Biochemist: The target is a Bacillus transglycosylase SLT domain-containing protein: MMKKALQYIFILPTLFTLSYVIFTNYEKQKEIKNNKQVISEVAKRYGIPDWIPLSIADHETKFNRKAIGDNGTSFGLFQLHRGGLAPAQLSEESLMDSQINATIAISNMVKSYERGVKKGLADWDLLKYIANTSGWPGNLGGEWTDNNTKYNTGLEQSYQLYK

The starting nanobody, numbered sequentially rather than by an antibody scheme, is: QLQLVESGGGLVQAGGSMRLSCAASGTFNAIIMGWHRQAPGKQRELVARIFFDFKTYDDSVKGRFTISRDNTKNTVYLQMNSLKVEDTAVYYCAAAPGVSPGNFDEGDEYWGQGTQVTVSS

In silico complex, binder last:
Amino acid sequence: MMKKALQYIFILPTLFTLSYVIFTNYEKQKEIKNNKQVISEVAKRYGIPDWIPLSIADHETKFNRKAIGDNGTSFGLFQLHRGGLAPAQLSEESLMDSQINATIAISNMVKSYERGVKKGLADWDLLKYIANTSGWPGNLGGEWTDNNTKYNTGLEQSYQLYK
Amino acid sequence: QLQLVESGGGLVQAGGSMRLSCAASGTFNAIIMGWHRQAPGKQRELVARIFFDFKTYDDSVKGRFTISRDNTKNTVYLQMNSLKVEDTAVYYCAAAPGVSPGNFDEGDEYWGQGTQVTVSS
Repeated sequence: MMKKALQYIFILPTLFTLSYVIFTNYEKQKEIKNNKQVISEVAKRYGIPDWIPLSIADHETKFNRKAIGDNGTSFGLFQLHRGGLAPAQLSEESLMDSQINATIAISNMVKSYERGVKKGLADWDLLKYIANTSGWPGNLGGEWTDNNTKYNTGLEQSYQLYK
Repeated sequence: QLQLVESGGGLVQAGGSMRLSCAASGTFNAIIMGWHRQAPGKQRELVARIFFDFKTYDDSVKGRFTISRDNTKNTVYLQMNSLKVEDTAVYYCAAAPGVSPGNFDEGDEYWGQGTQVTVSS
């Protein structure tokens, strides 16, 4: 009698917690899917193969449009940085909008993409070049060199997923 | 590349209205579009600029001019109301393919041919 009651005490809260975790994960995956679609559409408009910005956004934020990094100075899907690609005129809320964030980031990849292709770069070498030459938030002004080594290692993992 | 084609200029009476249009075509969409003007003997000056729904205006045109954009047509418009003789100028459509770090005021890379607006007294 008491042993059955203890089982229900643990089973019911566990089932509720599992249901809550499943639901919140579903909502997260839905938002991630929407953010990927925005990135792909913007990439198409700018003539950039979408695996490039998809790899970068996967590495930067796992497609979390509400991400804030670098002590509150980097925002959204691509971590646009104040003093870098984040325009001073835009609020934090605007910078976390997927369409605005992706448009700023991807439009600023165009020159690096064209230059990289002219240099004969492809695949991983092209992605590294674009990420290091587009004024990307994590690489502004060659900040703290160790970050570049860790950044490229993580970016390569994302490259394998989206290439 | 990006090509800009203005239309809508001409002669108008002071107090009147006019609408300029600028269609952009090319390999990518401009991220910032706007209007500049150059009166005879003066330097070219920014009139209005648009990025998504964010709009900026020169102080001399605030409340009289409205910039707007049709994202489906990659076209920017300048509605000019309560026109003054001082608004007489060649109006240029301008575009930037990306946002320069820290500011919307970075040099526009693409320019239209210009359209004359003449406001008669």

Structural biologist: All the structures and binding effects here come from computation, not measurement.

Biochemist: If the binder acquires proline 97 to asparagine, which way does binding move?

Structural biologist: Probably nowhere; predicted binding stays flat, and the starting design remains the running best. Either residue at this CDR3 position only grazes target Tyr46 and Ser107, so there seems little to lose. In the binder's CDR1, Asn29 takes over from Phe28 in packing against that tyrosine.

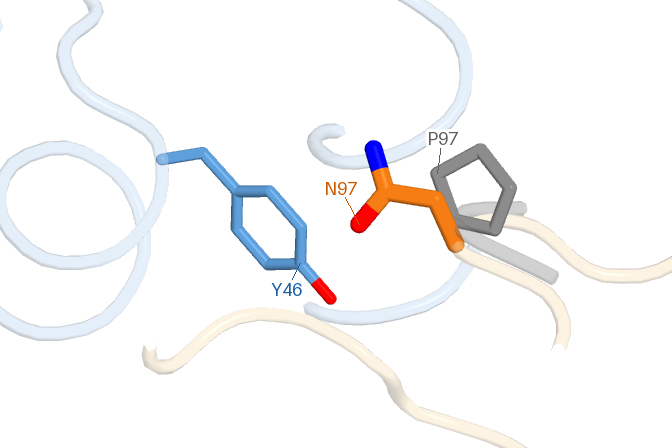
Proline 97 to asparagine, with the old side chain gray, the new one orange and target Tyr46 blue. In every panel, a dashed line is a polar contact in that particular model; the text goes by what most predictions agree on, which may be fewer bonds.

Biochemist: How would you classify phenylalanine 28 to tyrosine, glycine 98 to alanine and valine 99 to asparagine together?

Structural biologist: Detrimental to predicted affinity. Binder Phe28 normally rests against target Tyr46. In CDR3, Gly98 skims target Ser107 and Asn108, while Val99 meets target Pro87 and hydrogen-bonds through its backbone to Asn108. Polar asparagine may suit that proline poorly, but the variant has no reliable pose to check.

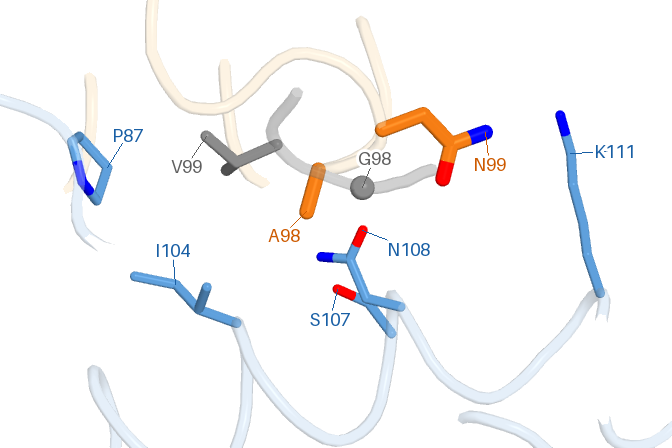
Valine 99 to asparagine and glycine 98 to alanine, near target Pro87, Ser107 and Asn108.

Biochemist: Would you keep or drop phenylalanine 104 to tryptophan?

Structural biologist: Drop it; modelled binding suffers. This CDR3 phenylalanine lies against Pro87 and Gln89 in a target loop. Tryptophan's double ring may be too bulky there, though its placement is uncertain.

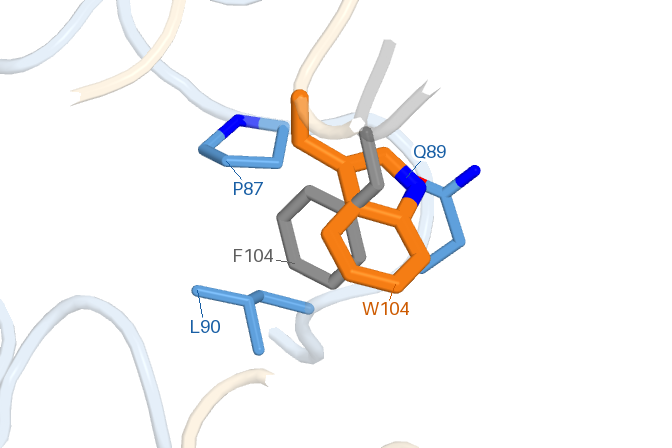
Phenylalanine 104 to tryptophan, beside target Pro87, Gln89 and Leu90.

Biochemist: Is phenylalanine 104 to isoleucine likely to gain or lose affinity?

Structural biologist: It is predicted to gain, and becomes the running best. Isoleucine keeps target Pro87 and Gln89 and adds Leu90, although binder Phe28 loses its packing with target Tyr46. I infer that a compact, branched hydrocarbon fits this loop better than an aromatic ring.

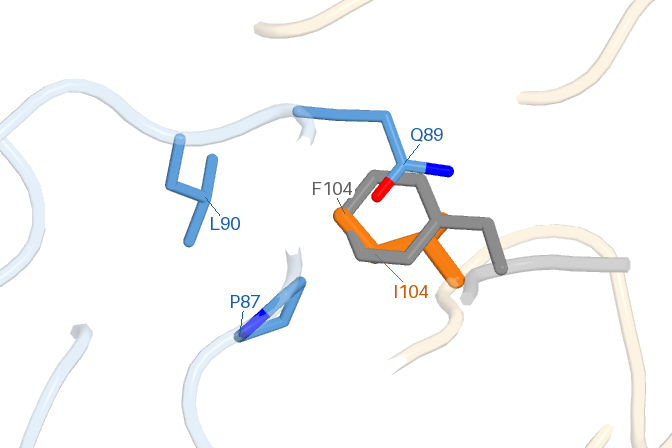
Phenylalanine 104 to isoleucine, beside target Pro87, Gln89 and Leu90.

Biochemist: With proline 101 to glycine and aspartate 108 to proline, would the binder lose grip?

Structural biologist: Yes, its predicted grip loosens, and no clear pose emerges. In the running best, binder Pro101 nestles against target Leu85 and Leu140, while binder Asp108 has no steady target partner. Glycine removes a nonpolar ring and a new proline constrains the backbone, so either could unsettle CDR3.

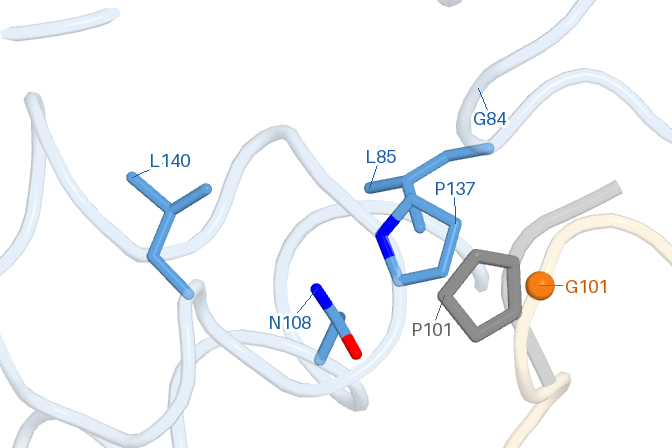
Proline 101 to glycine, near target Gly84, Leu85, Pro137 and Leu140.

Biochemist: True or false: phenylalanine 52 to threonine with glycine 102 to asparagine weakens binding.

Structural biologist: True, it is predicted to be far weaker, with no dependable pose. Phe52 in CDR2 covers Gln99, Ile100 and Thr103 on a target helix, and binder Gly102 shares a backbone hydrogen bond with target Gly84. Threonine would cover less of the helix, and asparagine might crowd that close backbone approach.

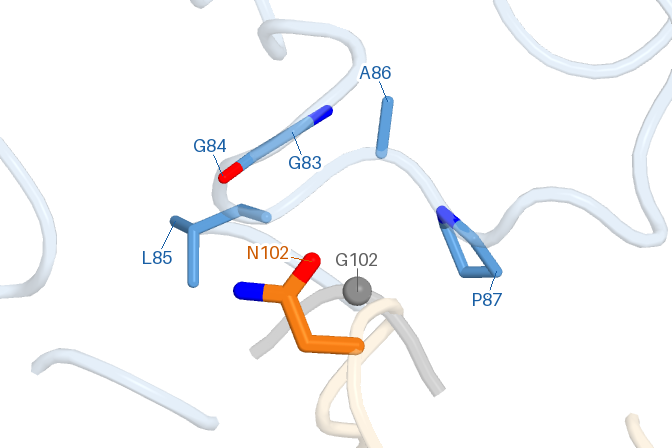
Glycine 102 to asparagine, laid onto the earlier design's pose near target Gly83, Gly84 and Leu85.

Biochemist: Where does binding go with phenylalanine 51 to leucine plus glycine 98 to alanine?

Structural biologist: Sharply downward, by prediction. Phe51 in CDR2 sits against a hydrophobic cluster of target Leu90, Ile100 and Ile104, whereas binder Gly98 only brushes target Ser107. I suspect the lost ring, but the variant cannot be placed reliably and this round doesn't separate the substitutions.

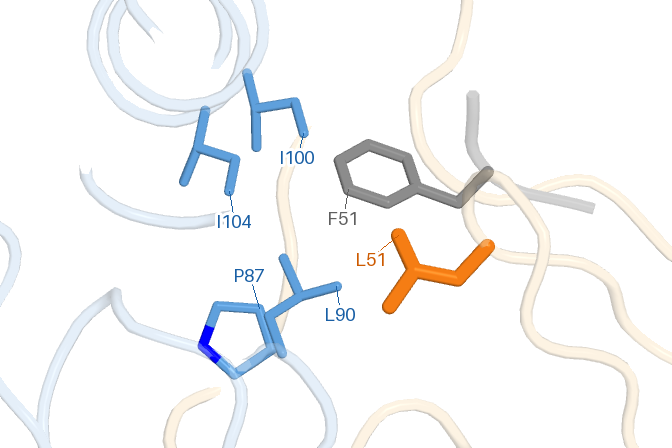
Phenylalanine 51 to leucine, among target Pro87, Leu90, Ile100 and Ile104.

Biochemist: Are asparagine 29 to phenylalanine, proline 97 to valine and valine 99 to isoleucine jointly enhancing, neutral or detrimental?

Structural biologist: Neutral in the predictions, so the running best stands. Phe29 lies against target Arg45 and Tyr46, which asparagine hardly reaches. Val97 packs with target Tyr46 and Val110, and Ile99 adds target Pro87 to an existing contact with target Ile104. However, the backbone hydrogen bonds from binder positions 97 and 99 to target Tyr46 and Asn108 disappear, perhaps cancelling the extra packing.

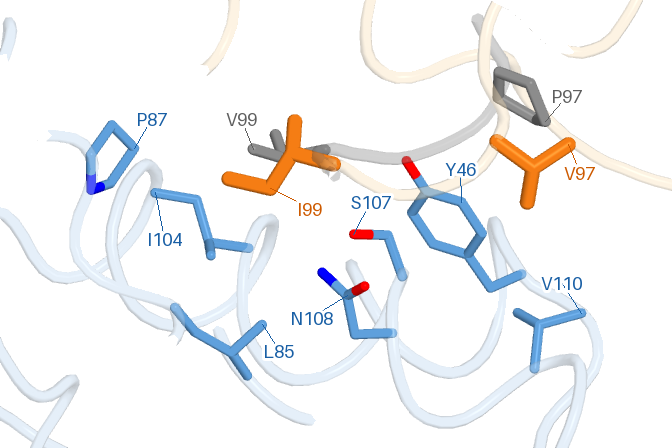
Valine 99 to isoleucine and proline 97 to valine, near target Tyr46, Pro87, Ile104 and Val110.

Biochemist: Keep or drop proline 101 to leucine with glutamate 109 to tryptophan?

Structural biologist: Drop it; computed binding suffers badly and the pose is unresolved. Glu109 in CDR3 forms a salt bridge with target Lys111, which uncharged tryptophan cannot replace. Leucine stays hydrophobic, but may lack the shape and rigidity that seat binder Pro101 against target Leu85 and Leu140.

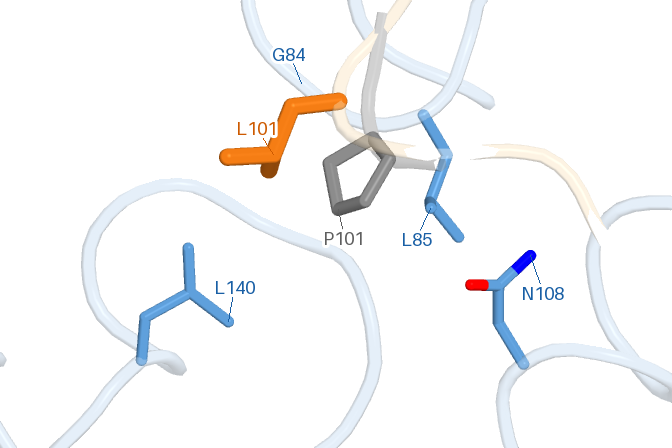
Proline 101 to leucine, near target Gly84, Leu85 and Leu140.

Biochemist: Does phenylalanine 51 to leucine alone gain or lose affinity?

Structural biologist: It is expected to lose a great deal, so this substitution needs no help from Ala98 to do harm. No trustworthy pose results. Hydrophobicity alone seems insufficient for target Leu90, Ile100 and Ile104; spanning them may take the broad, flat ring.

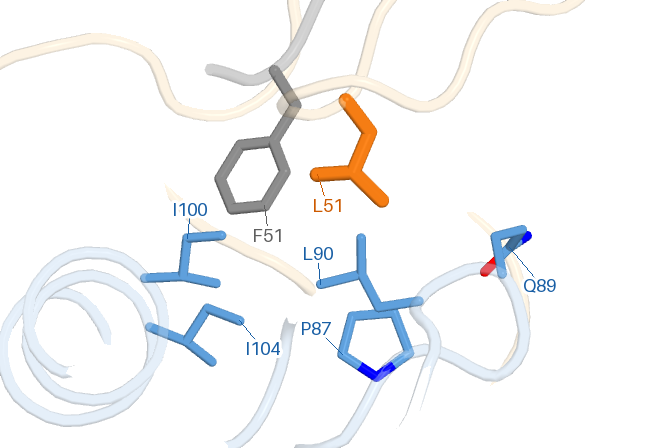
Phenylalanine 51 to leucine, with target Gln89, Leu90, Ile100 and Ile104.

Biochemist: Would phenylalanine 54 to valine, isoleucine 104 to arginine and aspartate 105 to threonine loosen the grip?

Structural biologist: Yes, greatly, according to the prediction, which leaves the pose uncertain. Phe54 in CDR2 leans on target Leu90 and Ser94, binder Ile104 meets target Pro87, Gln89 and Leu90, and binder Asp105 hydrogen-bonds to that glutamine. The substitutions remove a ring, put charge against a largely nonpolar patch and alter a hydrogen-bonding partner. Any could contribute.

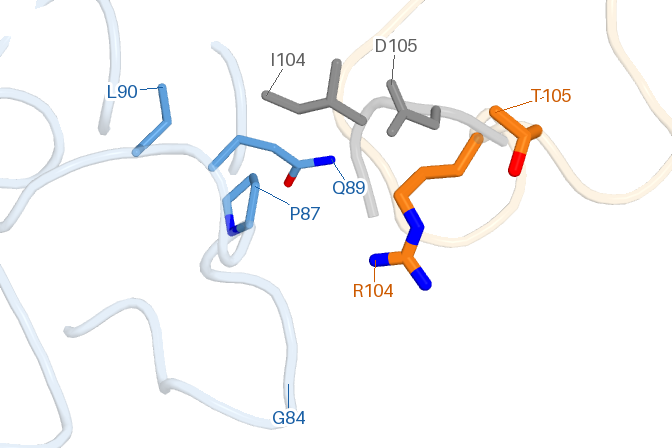
Isoleucine 104 to arginine and aspartate 105 to threonine, laid onto the earlier design's pose near target Pro87, Gln89 and Leu90.

Biochemist: True or false: phenylalanine 52 to threonine with proline 97 to tyrosine makes a weaker binder.

Structural biologist: True, much weaker as modelled, and without a settled pose. At stake are Phe52's packing with target Gln99, Ile100 and Thr103, and Pro97's backbone hydrogen bond to target Tyr46. Both Thr52 variants fare badly, suggesting the ring matters, though each carries another substitution.

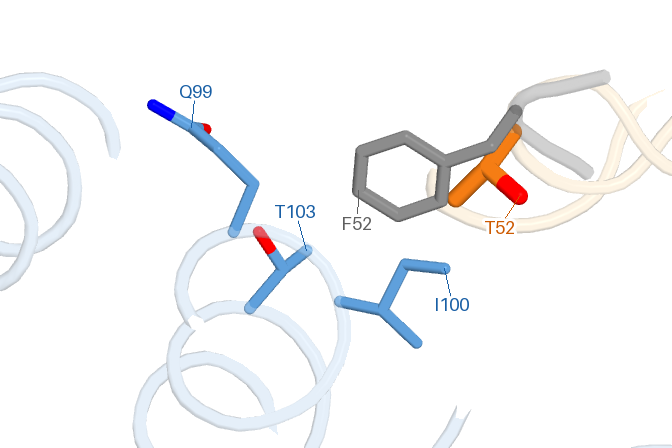
Phenylalanine 52 to threonine, laid onto the earlier design's pose beside target Gln99, Ile100 and Thr103.

Biochemist: Suppose the running best acquires phenylalanine 51 to methionine, phenylalanine 54 to threonine and proline 97 to asparagine. Which way does binding move?

Structural biologist: Steeply downward is the prediction, with the new contacts unclear. Both rings that meet target Leu90 are gone, and flexible methionine and small, polar threonine probably replace them poorly. Asn97 is neutral in the starting design, but here it could disturb the backbone bond to target Tyr46.

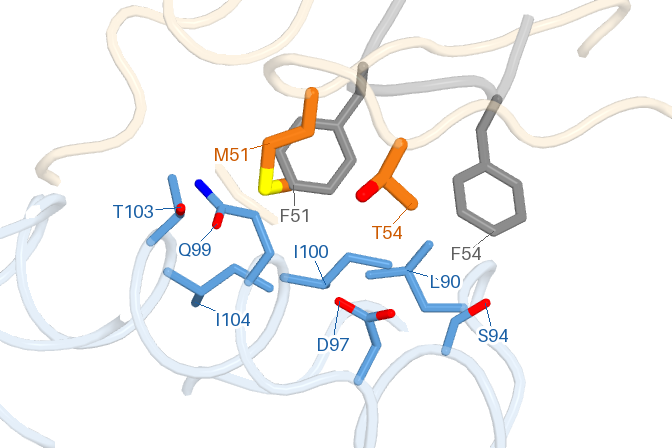
Phenylalanine 51 to methionine and phenylalanine 54 to threonine, near target Leu90, Ser94, Ile100 and Ile104.

Biochemist: How do you classify asparagine 103 to aspartate with glutamate 109 to aspartate?

Structural biologist: Strongly detrimental to computed affinity, with no convincing pose. In CDR3, Asn103 hydrogen-bonds to target Gln89 and Glu109 pairs with target Lys111. Aspartate removes a hydrogen-bond donor at the first site and shortens the reach at the second, so either seemingly conservative change could matter.

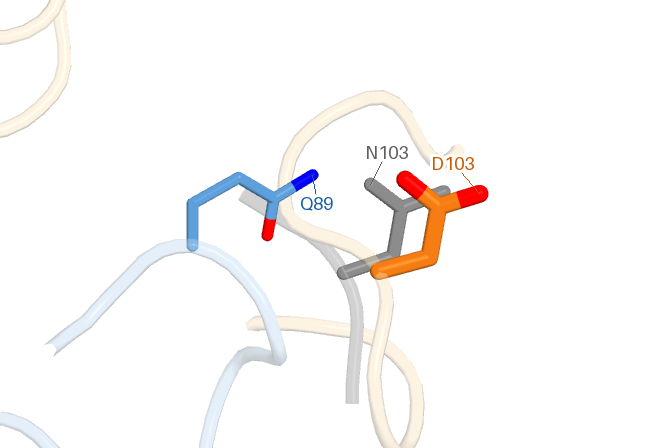
Asparagine 103 to aspartate, beside target Gln89.

Biochemist: Would you keep asparagine 29 to tyrosine, proline 97 to valine and glycine 98 to alanine?

Structural biologist: Keep them; predicted binding improves, giving a new running best. Tyr29 turns a glancing contact with target Arg45 and Tyr46 into packing, and Ala98 does likewise at target Ser107. Val97 loses the backbone bond to target Tyr46, while binder Ile104 gains one to target Gln89. The added ring and methyl plausibly fill spare space, but the credit belongs to the set.

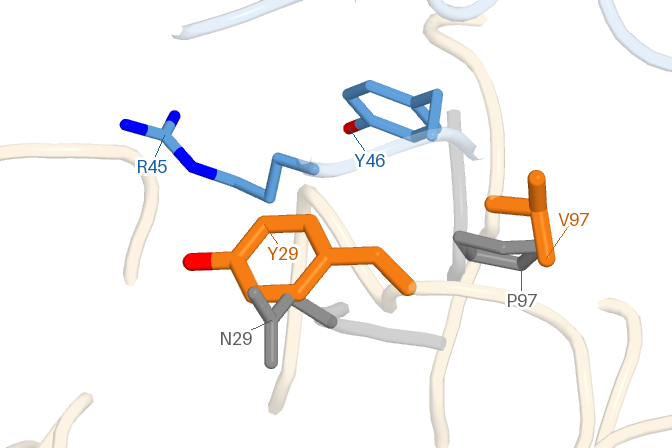
Asparagine 29 to tyrosine and proline 97 to valine, beside target Arg45 and Tyr46.

Biochemist: Is valine 97 to threonine with asparagine 103 to glutamate likely to gain or lose affinity?

Structural biologist: A gain is predicted, and this becomes the running best. Thr97 restores the backbone hydrogen bond to target Tyr46. Yet Glu103 hardly reaches target Gln89, losing asparagine's hydrogen bond. Binder Gly102 and Ile104 also lose backbone bonds to target Ala88 and Gln89, and binder Phe51 slips off target Ile100. The contacts don't readily explain this gain.

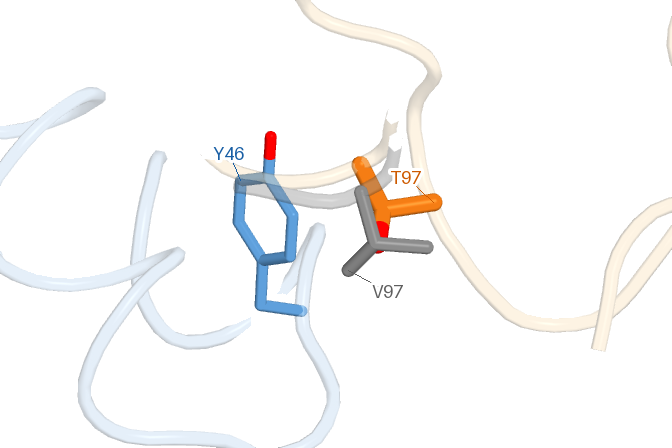
Valine 97 to threonine, beside target Tyr46.

Biochemist: Would valine 99 to tyrosine cost the binder grip?

Structural biologist: Yes, the modelled grip loosens. The backbone bond to target Asn108 survives, but the side chain leaves target Ile104 for Leu85 and Pro87. Among other shifts, binder Phe54, Ala98 and Ile104 lose packing with target Leu90, Asn108 and Pro87, respectively. The larger ring may make room at its neighbours' expense.

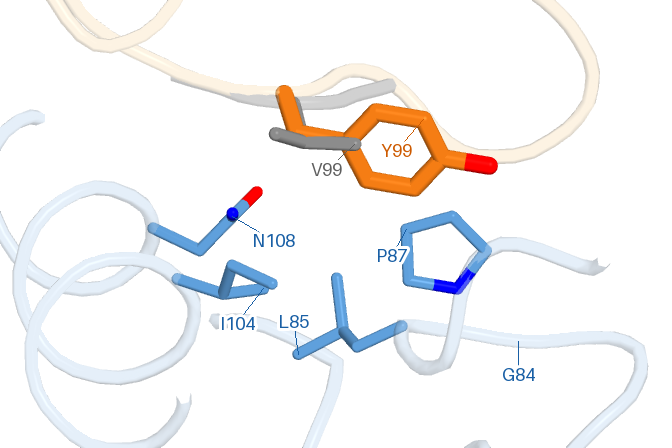
Valine 99 to tyrosine, among target Leu85, Pro87, Ile104 and Asn108.

Biochemist: True or false: phenylalanine 51 to leucine, phenylalanine 54 to threonine and threonine 97 to alanine weaken binding.

Structural biologist: True, by a large predicted margin. Leu51 keeps target Leu90 but trades target Ile104 for Pro87. Thr54 merely skims target Gln89 and Leu90, and Ala97 loses the backbone bond to target Tyr46. Binder Phe28, Tyr29 and Ile31 all shed packing too, suggesting that the disturbance spreads to CDR1.

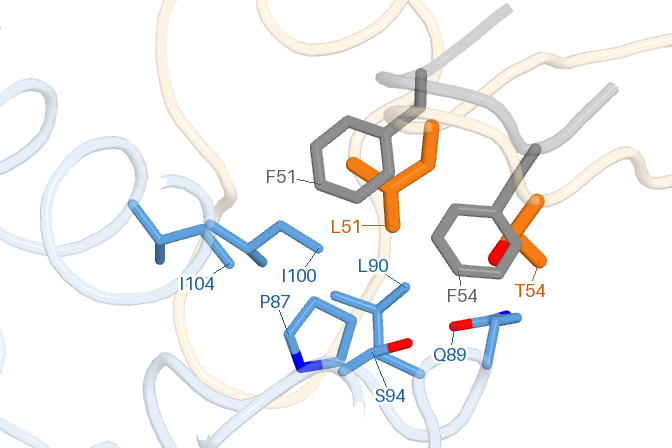
Phenylalanine 51 to leucine and phenylalanine 54 to threonine, near target Pro87, Gln89, Leu90 and Ile104.

Biochemist: Which design comes out best overall?

Structural biologist: The one carrying Tyr29, Thr97, Ala98, Glu103 and Ile104. It is predicted to bind far better than the start, with moderate confidence in its interface: QLQLVESGGGLVQAGGSMRLSCAASGTFYAIIMGWHRQAPGKQRELVARIFFDFKTYDDSVKGRFTISRDNTKNTVYLQMNSLKVEDTAVYYCAAATAVSPGEIDEGDEYWGQGTQVTVSS

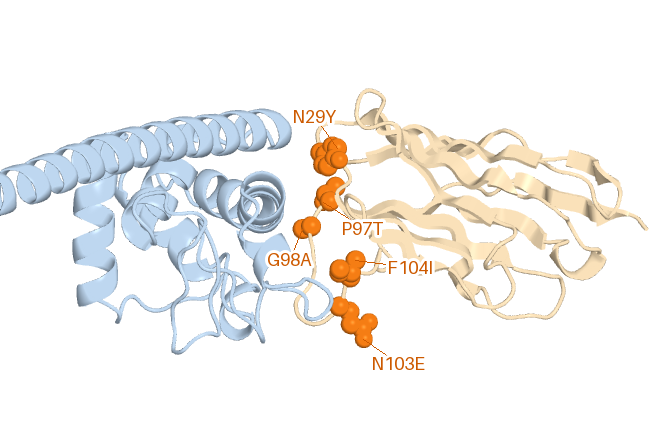
The final complex, with the target pale blue, the binder pale orange and side chains that differ from the start as orange spheres.

Biochemist: What does this target want from a binder?

Structural biologist: The predictions favor phenylalanines at binder positions 51, 52 and 54, covering target Leu90, Ile100, Thr103 and Ile104, with binder Ile31 alongside. The evidence is firmest for Phe51. They also favor aromatic residues at 28 and 29 around target Tyr46, a backbone bond to it from Thr97, and a small alanine at 98 against target Ser107 and Asn108, though none of these is isolated. Elsewhere in CDR3, they prefer compact nonpolar side chains: Val99 against target Ile104, Pro101 against target Leu85 and Leu140, and binder Ile104 against target Pro87 and Gln89.

They argue against shrinking the CDR2 rings or placing bulky aromatics at binder positions 99 and 104. More tentatively, since the evidence comes from combined substitutions, they disfavor arginine at 104 and replacing binder Pro101, Gly102 or Glu109.